The target is the bacterial transcriptional activator HlyU: MSFLKRLFGGGGGGEAAEPGNAAPAKQVEHKGFTISATPYKADGQYQTCGVVSKEVDGVVKEHKFIRADRFAGLDDAVDISIKKGIQLVDEQGERIFG

The starting binder is a nanobody, numbered sequentially along its chain: QVQLQESGGGLVQAGGSLRLSCAASGRTVSSLLVGWYRQAPGKEREFVATIADGGYRDYADSVKGRFTISRDNAKNTVYLQMNSLKPEDTAVYYCAAVPFSDVVGYNRPRYYSYWGQGTQVTVSS

Predicted starting complex, target first:
């Protein structure tokens, strides 16, 4: 086992921050794309954050986005993250992966 | 203007560990979205990990559970702790950054404005 050393001292700010690796808070299908909401907590609010994905020729392609909108409530951040993902698909289609 | 300098690369046996450092200057690292990318010979640069404000972090599936990104604001430095290294992790590792005011996404090289020169990681079997 190679875990004998302490690799980090005490952490900086953000001890309560949510990891970005968790399952999405919400996921919808839109025009063959999957849109996933992954908002994260910053400064006591939730940042708009999500993923637009699609399988193209056997390969899953992803656009992972962060947007400026922040909300005190998680549900609002989730709803807006989904809305932004839908808007990206409607405006750009597969060009979002380009 | 932001400058990034990677360090900590080297040769390591499979199963071993390395810690990469990305020292930033010109702006505080807390005002930047910072990511790590890697490029193996003959391949395109691929996303490895990112760290945002509030401690939000994300990883490529191929490194989840083995790699940890972190930030030390006092040293203006971002780290990539790489454990359980595999020969497939052999690559030049690049640090990349973009000010949060300009962020649109984080998992593709075109989202980042500033790049380090890279540090070689070689994992022997």
């Amino acid at each position: 086992m190679s875990f004998l050393k302490r690799l980090f001292g005490g952490g900086g700010g953000g001890e309560a921050a949510e990891p970005g690796n968790a399952a999405p808070a919400k996921q919808v299908e839109h025009k063959g794309f999957t849109i996933s909401a992954t908002p994260y907590k910053a400064d006591g609010q939730y940042q708009t954050c999500g993923v637009v994905s699609k399988e193209v020729d056997g390969v899953v392609k992803e656009h992972k986005f962060i947007r400026a909108d922040r909300f005190a409530g998680l549900d609002d951040a989730v709803d807006i993250s989904i809305k932004k993902g839908i808007q990206l698909v409607d405006e750009q289609g597969e060009r979002i992966f380009g | 203007q932001v400058q990034l300098q990677e360090s900590g690369g080297g040769l390591v046996q499979a199963g071993g560990s390395l810690r990469l450092s990305c020292a930033a200057s010109g702006r505080t690292v807390s005002s930047l979205l910072v990511g790590w990318y890697r490029q193996a010979p003959g391949k395109e640069r691929e996303f490895v990990a990112t760290i945002a404000d509030g401690g939000y972090r994300d990883y490529a599936d191929s490194v989840k559970g083995r790699f940890t990104i972190s930030r030390d604001n006092a040293k203006n430095t971002v780290y990539l702790q790489m454990n359980s290294l595999k020969p497939e992790d052999t690559a030049v590792y690049y640090c990349a950054a973009v000010p949060f005011s300009d962020v649109v996404g984080y998992n593709r090289p075109r989202y980042y404005s500033y790049w380090g020169q890279g540090t070689q990681v070689t994992v022997s079997s």

Every structure and binding effect here is inferred by computation, not observed in an experiment.

## Variant 1: D53F, F100M, V104Y, P109A

We begin with four substitutions. The binder's Asp53 hydrogen-bonds to target Tyr40 and pairs with Arg70, but sits near the like-charged Asp43. The binder's Val104 makes backbone hydrogen bonds with target Ile66 and Arg67, while its Phe100 and Pro109 have no steady partners.

In the prediction, this variant looks like a better binder than the starting design, so all four substitutions carry forward into the running best. The pose shifts. Phe53 rests on target Ile66 and makes a backbone hydrogen bond to Tyr40, Met100 meets target Ala68, and Ala109 stays free. Tyr104 lies against target His63, Arg67 and Leu88 and hydrogen-bonds to Gln92. Added packing and relief of charge repulsion may both help, but we cannot credit any one substitution.

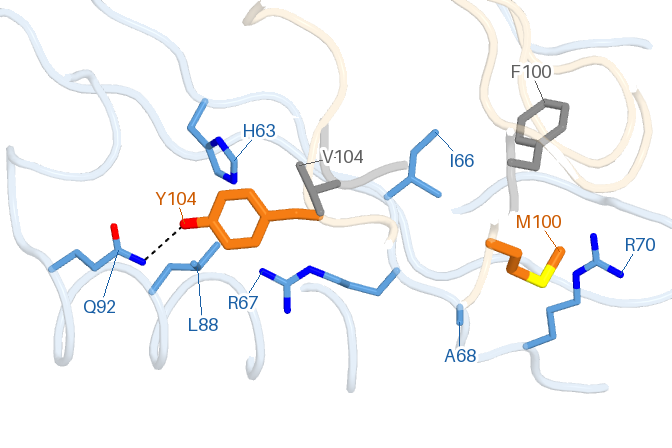
V104Y and F100M near target Arg67, Ala68, Leu88 and Gln92, with old side chains gray, new ones orange and target residues blue. Each close-up shows one of several predicted models, with close polar atoms joined by dashes; some don't hold up in repeat predictions, and the text doesn't count them.

## Variant 2: Y111V

Tyr111, in the binder's CDR3 loop, leans on target His63 and hydrogen-bonds to it. Introducing Y111V is predicted to lower binding, so tyrosine stays. Valine only grazes the histidine, and the binder's Tyr104 loses its bonds to target Arg67 and Gln92. The longer side chain probably helps brace the loop.

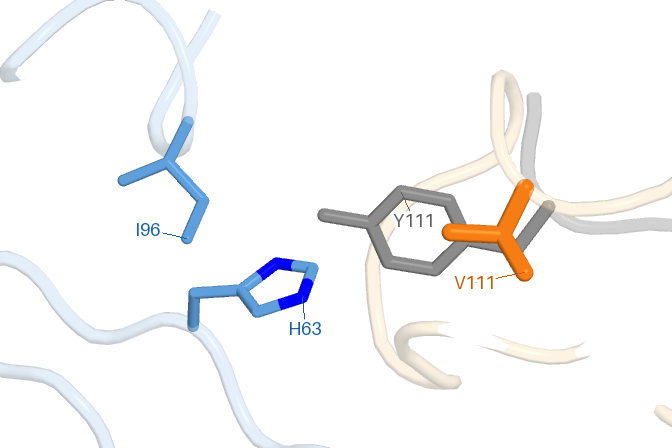
Y111V beside target His63 and Ile96.

## Variant 3: N107S

Also in CDR3, Asn107 hydrogen-bonds to the target backbone at Glu62 and Lys64 and packs against that lysine. With N107S, predicted binding deteriorates versus the running best. Serine merely brushes target His63 and Lys64, and contacts rearrange elsewhere. It is likely too short to bridge the strand as the amide does.

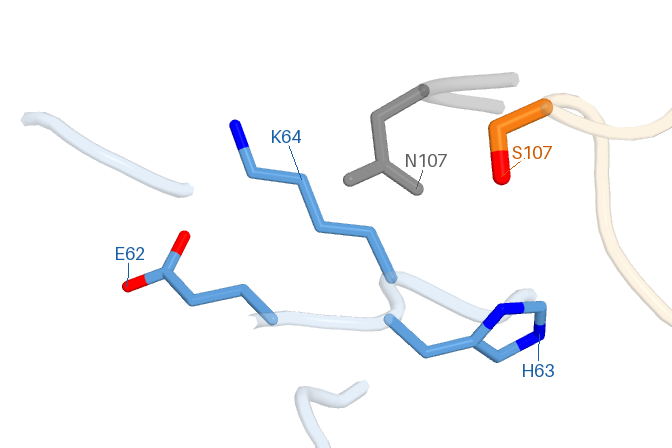
N107S beside target Glu62, His63 and Lys64.

## Variant 4: N107K

Now the same strand-bridging asparagine becomes lysine. Probably, N107K leaves the binder holding the target far less tightly, as no reliable complex is predicted. Lysine cannot copy the amide's hydrogen bonding, and its charge may be unwelcome beside target Lys64.

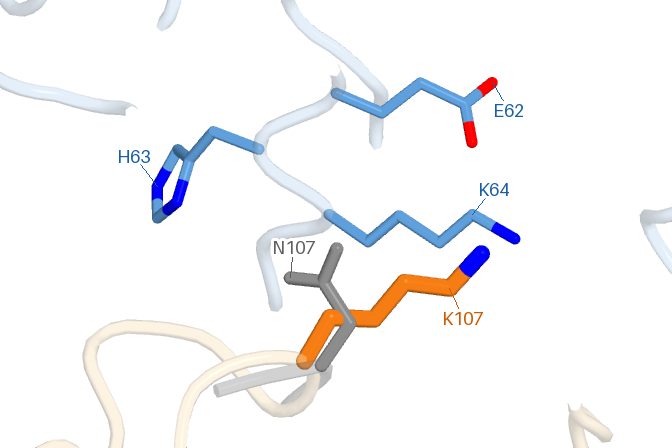
N107K laid onto the earlier pose, near target Glu62, His63 and Lys64.

## Variant 5: A52Q, F53L, Y59T, Y106I

In the binder's CDR2, Ala52 skims target Tyr40 and Ile66, Phe53 engages both, and Tyr59 has no lasting contact. In CDR3, Tyr106 pairs backbone to backbone with target Lys64 and covers Lys64 and Ile66.

It seems that this set, placed in the running best, is strongly unfavorable to predicted binding. The pose moves, with Gln52 bonding to target Tyr40 and Leu53 meeting target Asp43. Ile106 still packs but loses the backbone bond. Disturbed strand pairing is one plausible cause.

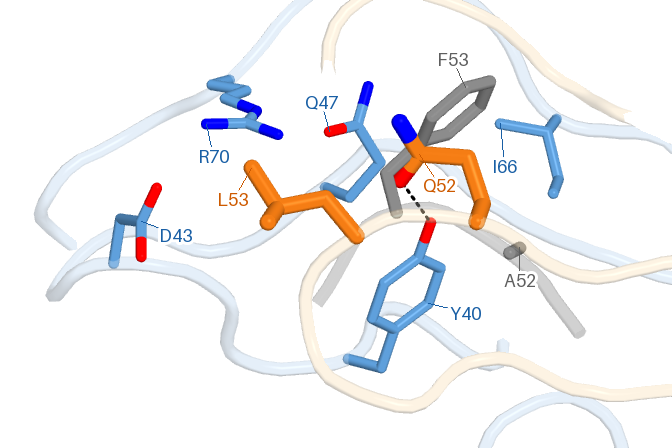
F53L and A52Q near target Tyr40, Asp43 and Ile66.

## Variant 6: Y56N

The binder's Tyr56, in CDR2, nestles against target Ala17, Tyr40, Cys49 and Ile66. Due to Y56N, the modelled interaction is severely undermined. Asparagine keeps only the Tyr40 contact. This largely nonpolar patch apparently needs the coverage of a broad ring, which a small polar amide cannot supply.

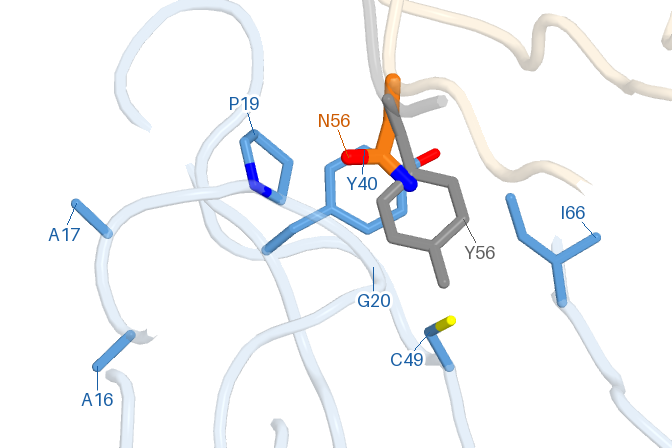
Y56N among target Ala17, Tyr40, Cys49 and Ile66.

## Variant 7: F53W, G54Y, Y56V, R57N

These all lie in CDR2. Phe53 and Tyr56 share target Tyr40 and Ile66, Gly54 lightly touches target Lys41 and Ala42, and Arg57 forms a salt bridge with target Glu18.

The variant looks, by computation, like a much worse binder than the running best. It has no dependable pose from which to read contacts. Losing the ring at position 56 is a reasonable suspect, given Y56N.

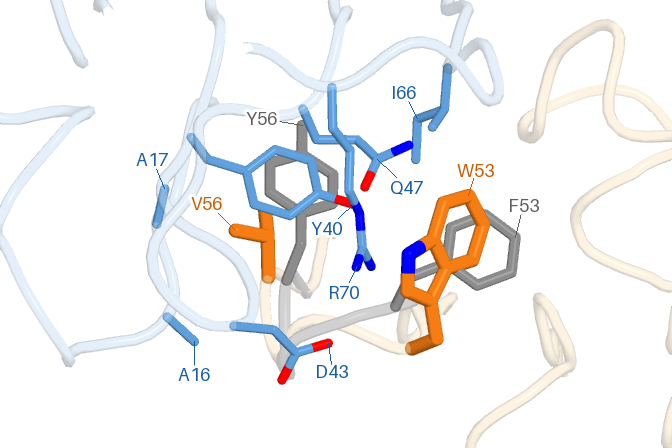
Y56V and F53W laid onto the earlier pose, near target Tyr40, Asp43 and Ile66.

## Variant 8: G55A, R57Y, Y104F, N107D

On the binder, Gly55 grazes target Ala16 and Arg57 pairs with target Glu18. Tyr104 bonds to target Gln92, and Asn107 to the target backbone at Glu62 and Lys64.

Introducing these four is expected to lower binding. Ala55 makes no stable contact, and Tyr57 only brushes target Leu7. Phe104 keeps its packing but has no hydroxyl for target Gln92, while Asp107 holds target Lys64 and releases Glu62. The lost polar links may share the blame.

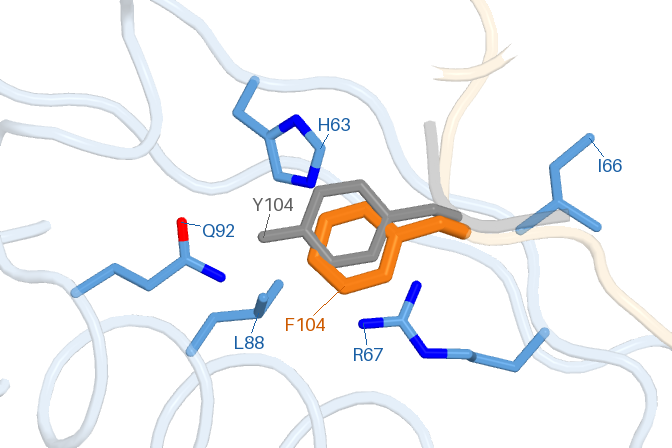
Y104F near target His63, Arg67, Leu88 and Gln92.

## Variant 9: R108V

Arg108, in CDR3, lies along target Phe97 and hydrogen-bonds to its backbone. With R108V, computed binding falls below that of the running best. Valine makes only glancing contact with target His63, Ile96 and Gly98. Exposed carbonyls at a helix end generally suit a long, positive donor, which may explain the preference for arginine.

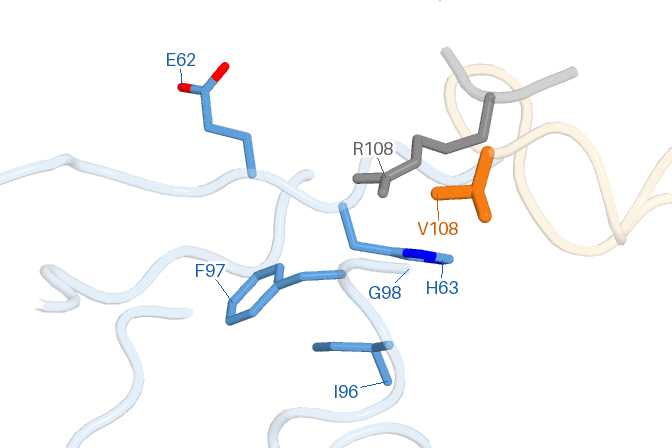
R108V near target His63, Ile96, Phe97 and Gly98.

## Variant 10: A52I, F53M, Y104W, Y106F

The binder's Ala52 and Phe53 face target Tyr40 and Ile66. Its Tyr104 reaches target Leu88 and Gln92, and its Tyr106 covers target Lys64 and Ile66.

These substitutions probably leave the binder gripping far less tightly, and the prediction settles on no trustworthy pose. Both tyrosine hydroxyls vanish and two positions grow bulkier, but we have no contacts to tell us which change matters.

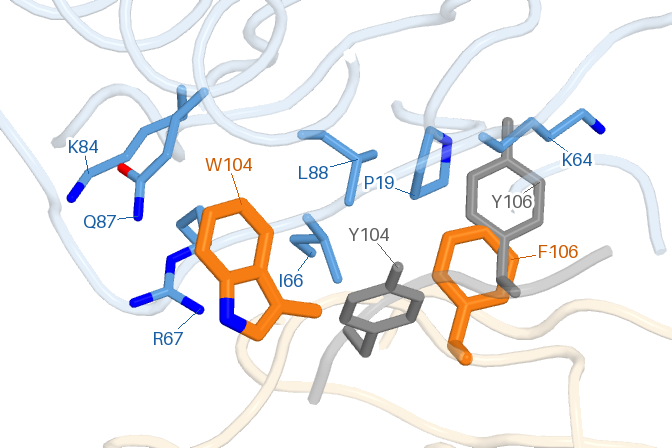
Y104W and Y106F near target Lys64, Ile66, Arg67 and Leu88.

## Variant 11: F53V

Here the binder's Phe53 changes alone. It rests on target Ile66 and has a backbone hydrogen bond to Tyr40. It seems that F53V is roughly inconsequential for predicted binding, and the running best keeps phenylalanine. Valine preserves the backbone bond but gives up the packing, suggesting that this ring is dispensable.

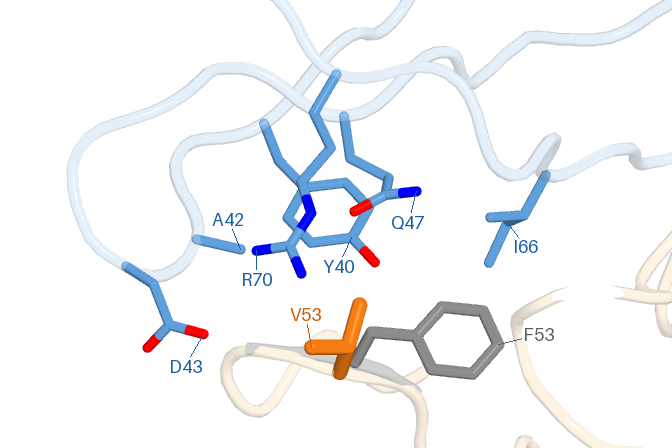
F53V near target Tyr40, Asp43, Ile66 and Arg70.

## Variant 12: G105R

Gly105, in CDR3, hovers over the target strand from His63 to Ile66, hardly touching it. Due to G105R, the computed interaction is badly weakened, and no convincing pose emerges. There is probably too little room for arginine where loop and strand run together.

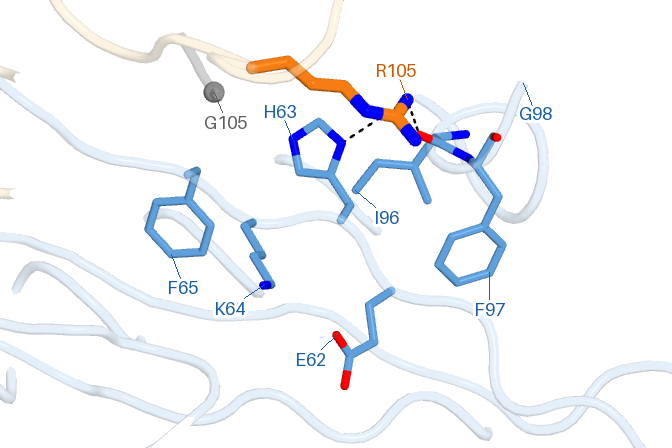
G105R near target His63, Lys64, Phe65 and Phe97.

## Variant 13: Y106W

The binder's Tyr106 shares a backbone bond with target Lys64 and packs against Lys64 and Ile66. In the model, the Y106W variant looks like a far worse binder than the running best.

Tryptophan keeps those contacts and even adds target Cys49 and Phe65. But notice that the binder's Tyr56 loses its hold on target Cys49 and Ile66. The larger ring appears to crowd out a valuable neighbor.

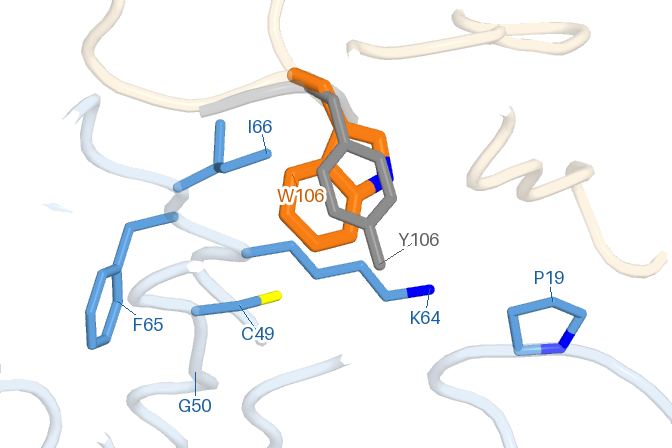
Y106W among target Cys49, Lys64, Phe65 and Ile66.

## Variant 14: G105S

We return to the binder's Gly105 and its faint contact with the target strand. Introducing G105S is predicted to raise binding, and this variant becomes the running best.

Serine tucks against target His63 and hydrogen-bonds to the backbone of Lys64. The binder's Arg110 gains a bond to target Gln92, although its Tyr104 stops packing on target His63 and its Tyr111 stops bonding there. A small hydroxyl seems to fit where arginine cannot, adding another tie to the strand.

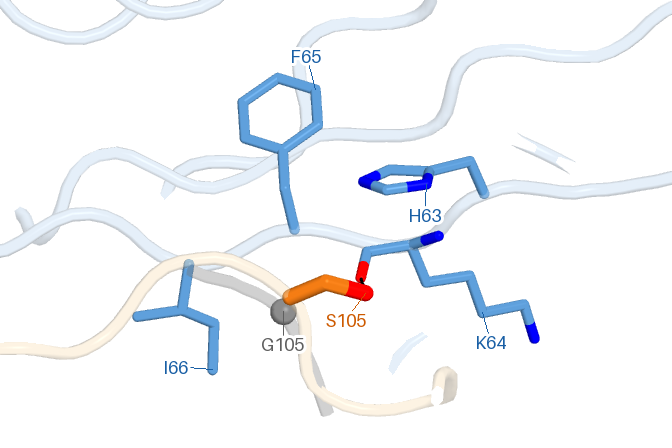
G105S along target His63, Lys64, Phe65 and Ile66.

## Variant 15: Y106Q

The binder's Tyr106 now covers target Lys64, Phe65 and Ile66, with its backbone bond intact. With Y106Q, predicted binding deteriorates sharply versus the running best, and the binder cannot be placed reliably. Taken with Y106W, this suggests that the site wants a ring of about tyrosine's size.

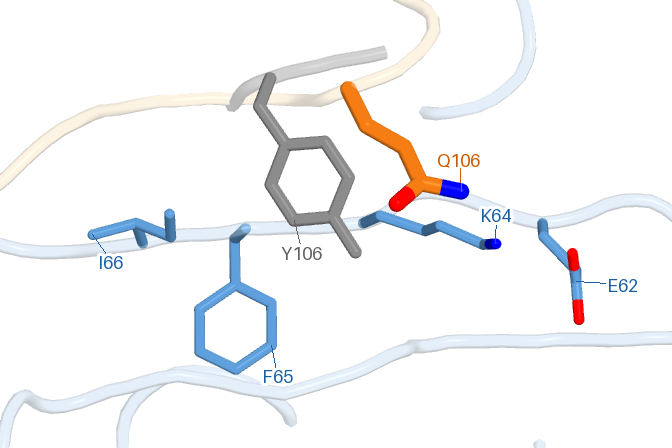
Y106Q laid onto the earlier pose, near target Lys64, Phe65 and Ile66.

## Variant 16: G55T

Back in CDR2, Gly55 just brushes target Ala17. G55T probably leaves the modelled complex about as tight, so glycine stays. Threonine skims target Glu18, and the binder's Phe53 trades target Ile66 for Ala42, Asp43 and Arg70. Position 55 appears peripheral enough to accept the extra bulk.

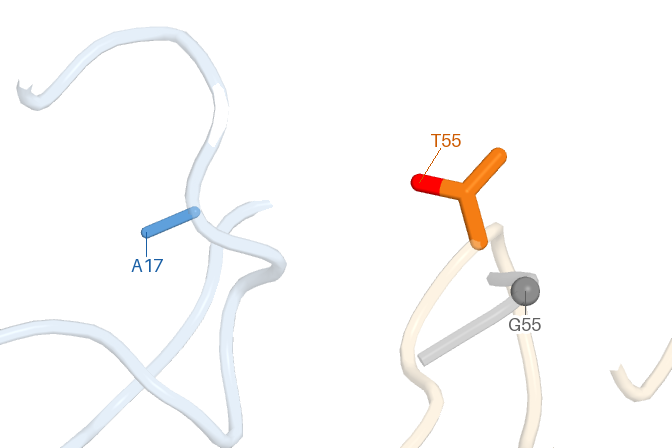
G55T beside target Ala17.

## Variant 17: D58E, Y104F, Y106G, R110T

The binder's Asp58 forms a salt bridge with target Lys64. Its Tyr106 covers the target strand, its Tyr104 and Arg110 both bond to target Gln92, and Arg110 also reaches the backbone of target Arg95.

It seems that this combination is highly unfavorable to predicted binding, with no credible pose. Stripping the ring from position 106 could be enough, judging by Y106Q, though the other substitutions may contribute.

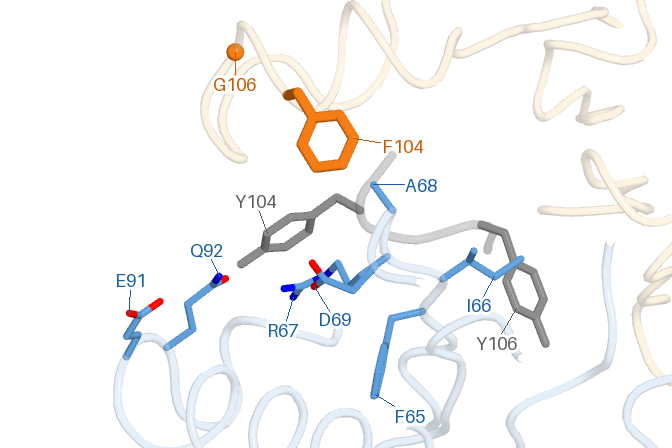
Y104F and Y106G laid onto the earlier pose, near target Phe65, Ile66, Arg67 and Gln92.

## What the predictions favor

The best design carries D53F, F100M, V104Y, G105S and P109A, and is predicted to bind far better than the start, with a confidently modelled interface: QVQLQESGGGLVQAGGSLRLSCAASGRTVSSLLVGWYRQAPGKEREFVATIAFGGYRDYADSVKGRFTISRDNAKNTVYLQMNSLKPEDTAVYYCAAVPMSDVYSYNRARYYSYWGQGTQVTVSS

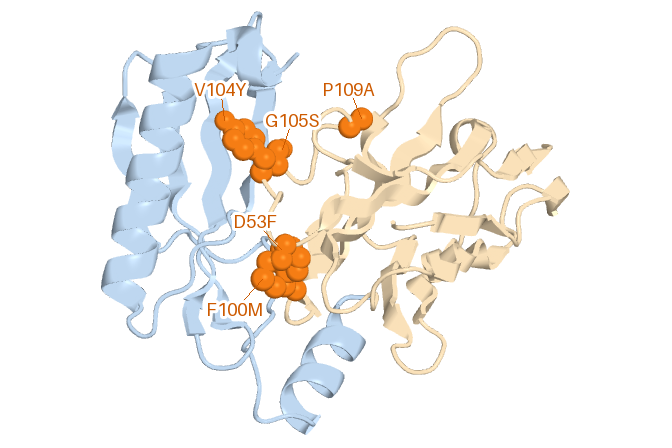
The final complex, with the target pale blue, the binder pale orange and side chains that differ from the start as orange spheres.

So what does HlyU want? The predictions favor a CDR3 that hydrogen-bonds along the target strand from Glu62 to Ile66, using the backbone of binder positions 104 and 106, a small hydroxyl at 105 and an asparagine at 107. They also favor tyrosines at binder positions 56 and 106, sharing the surface around target Ile66.

Around that core, they favor keeping the binder's Arg108 against target Phe97 and its Tyr111 against target His63. Binder Tyr104 and Arg110 bond to target Gln92, and binder Asp58 pairs with target Lys64, though none is tested alone. Binder positions 53 and 55 look more forgiving.

The predictions argue against long, positive side chains at binder positions 105 and 107, against shortening 56, 107, 108 or 111, and against either enlarging or removing the ring at 106.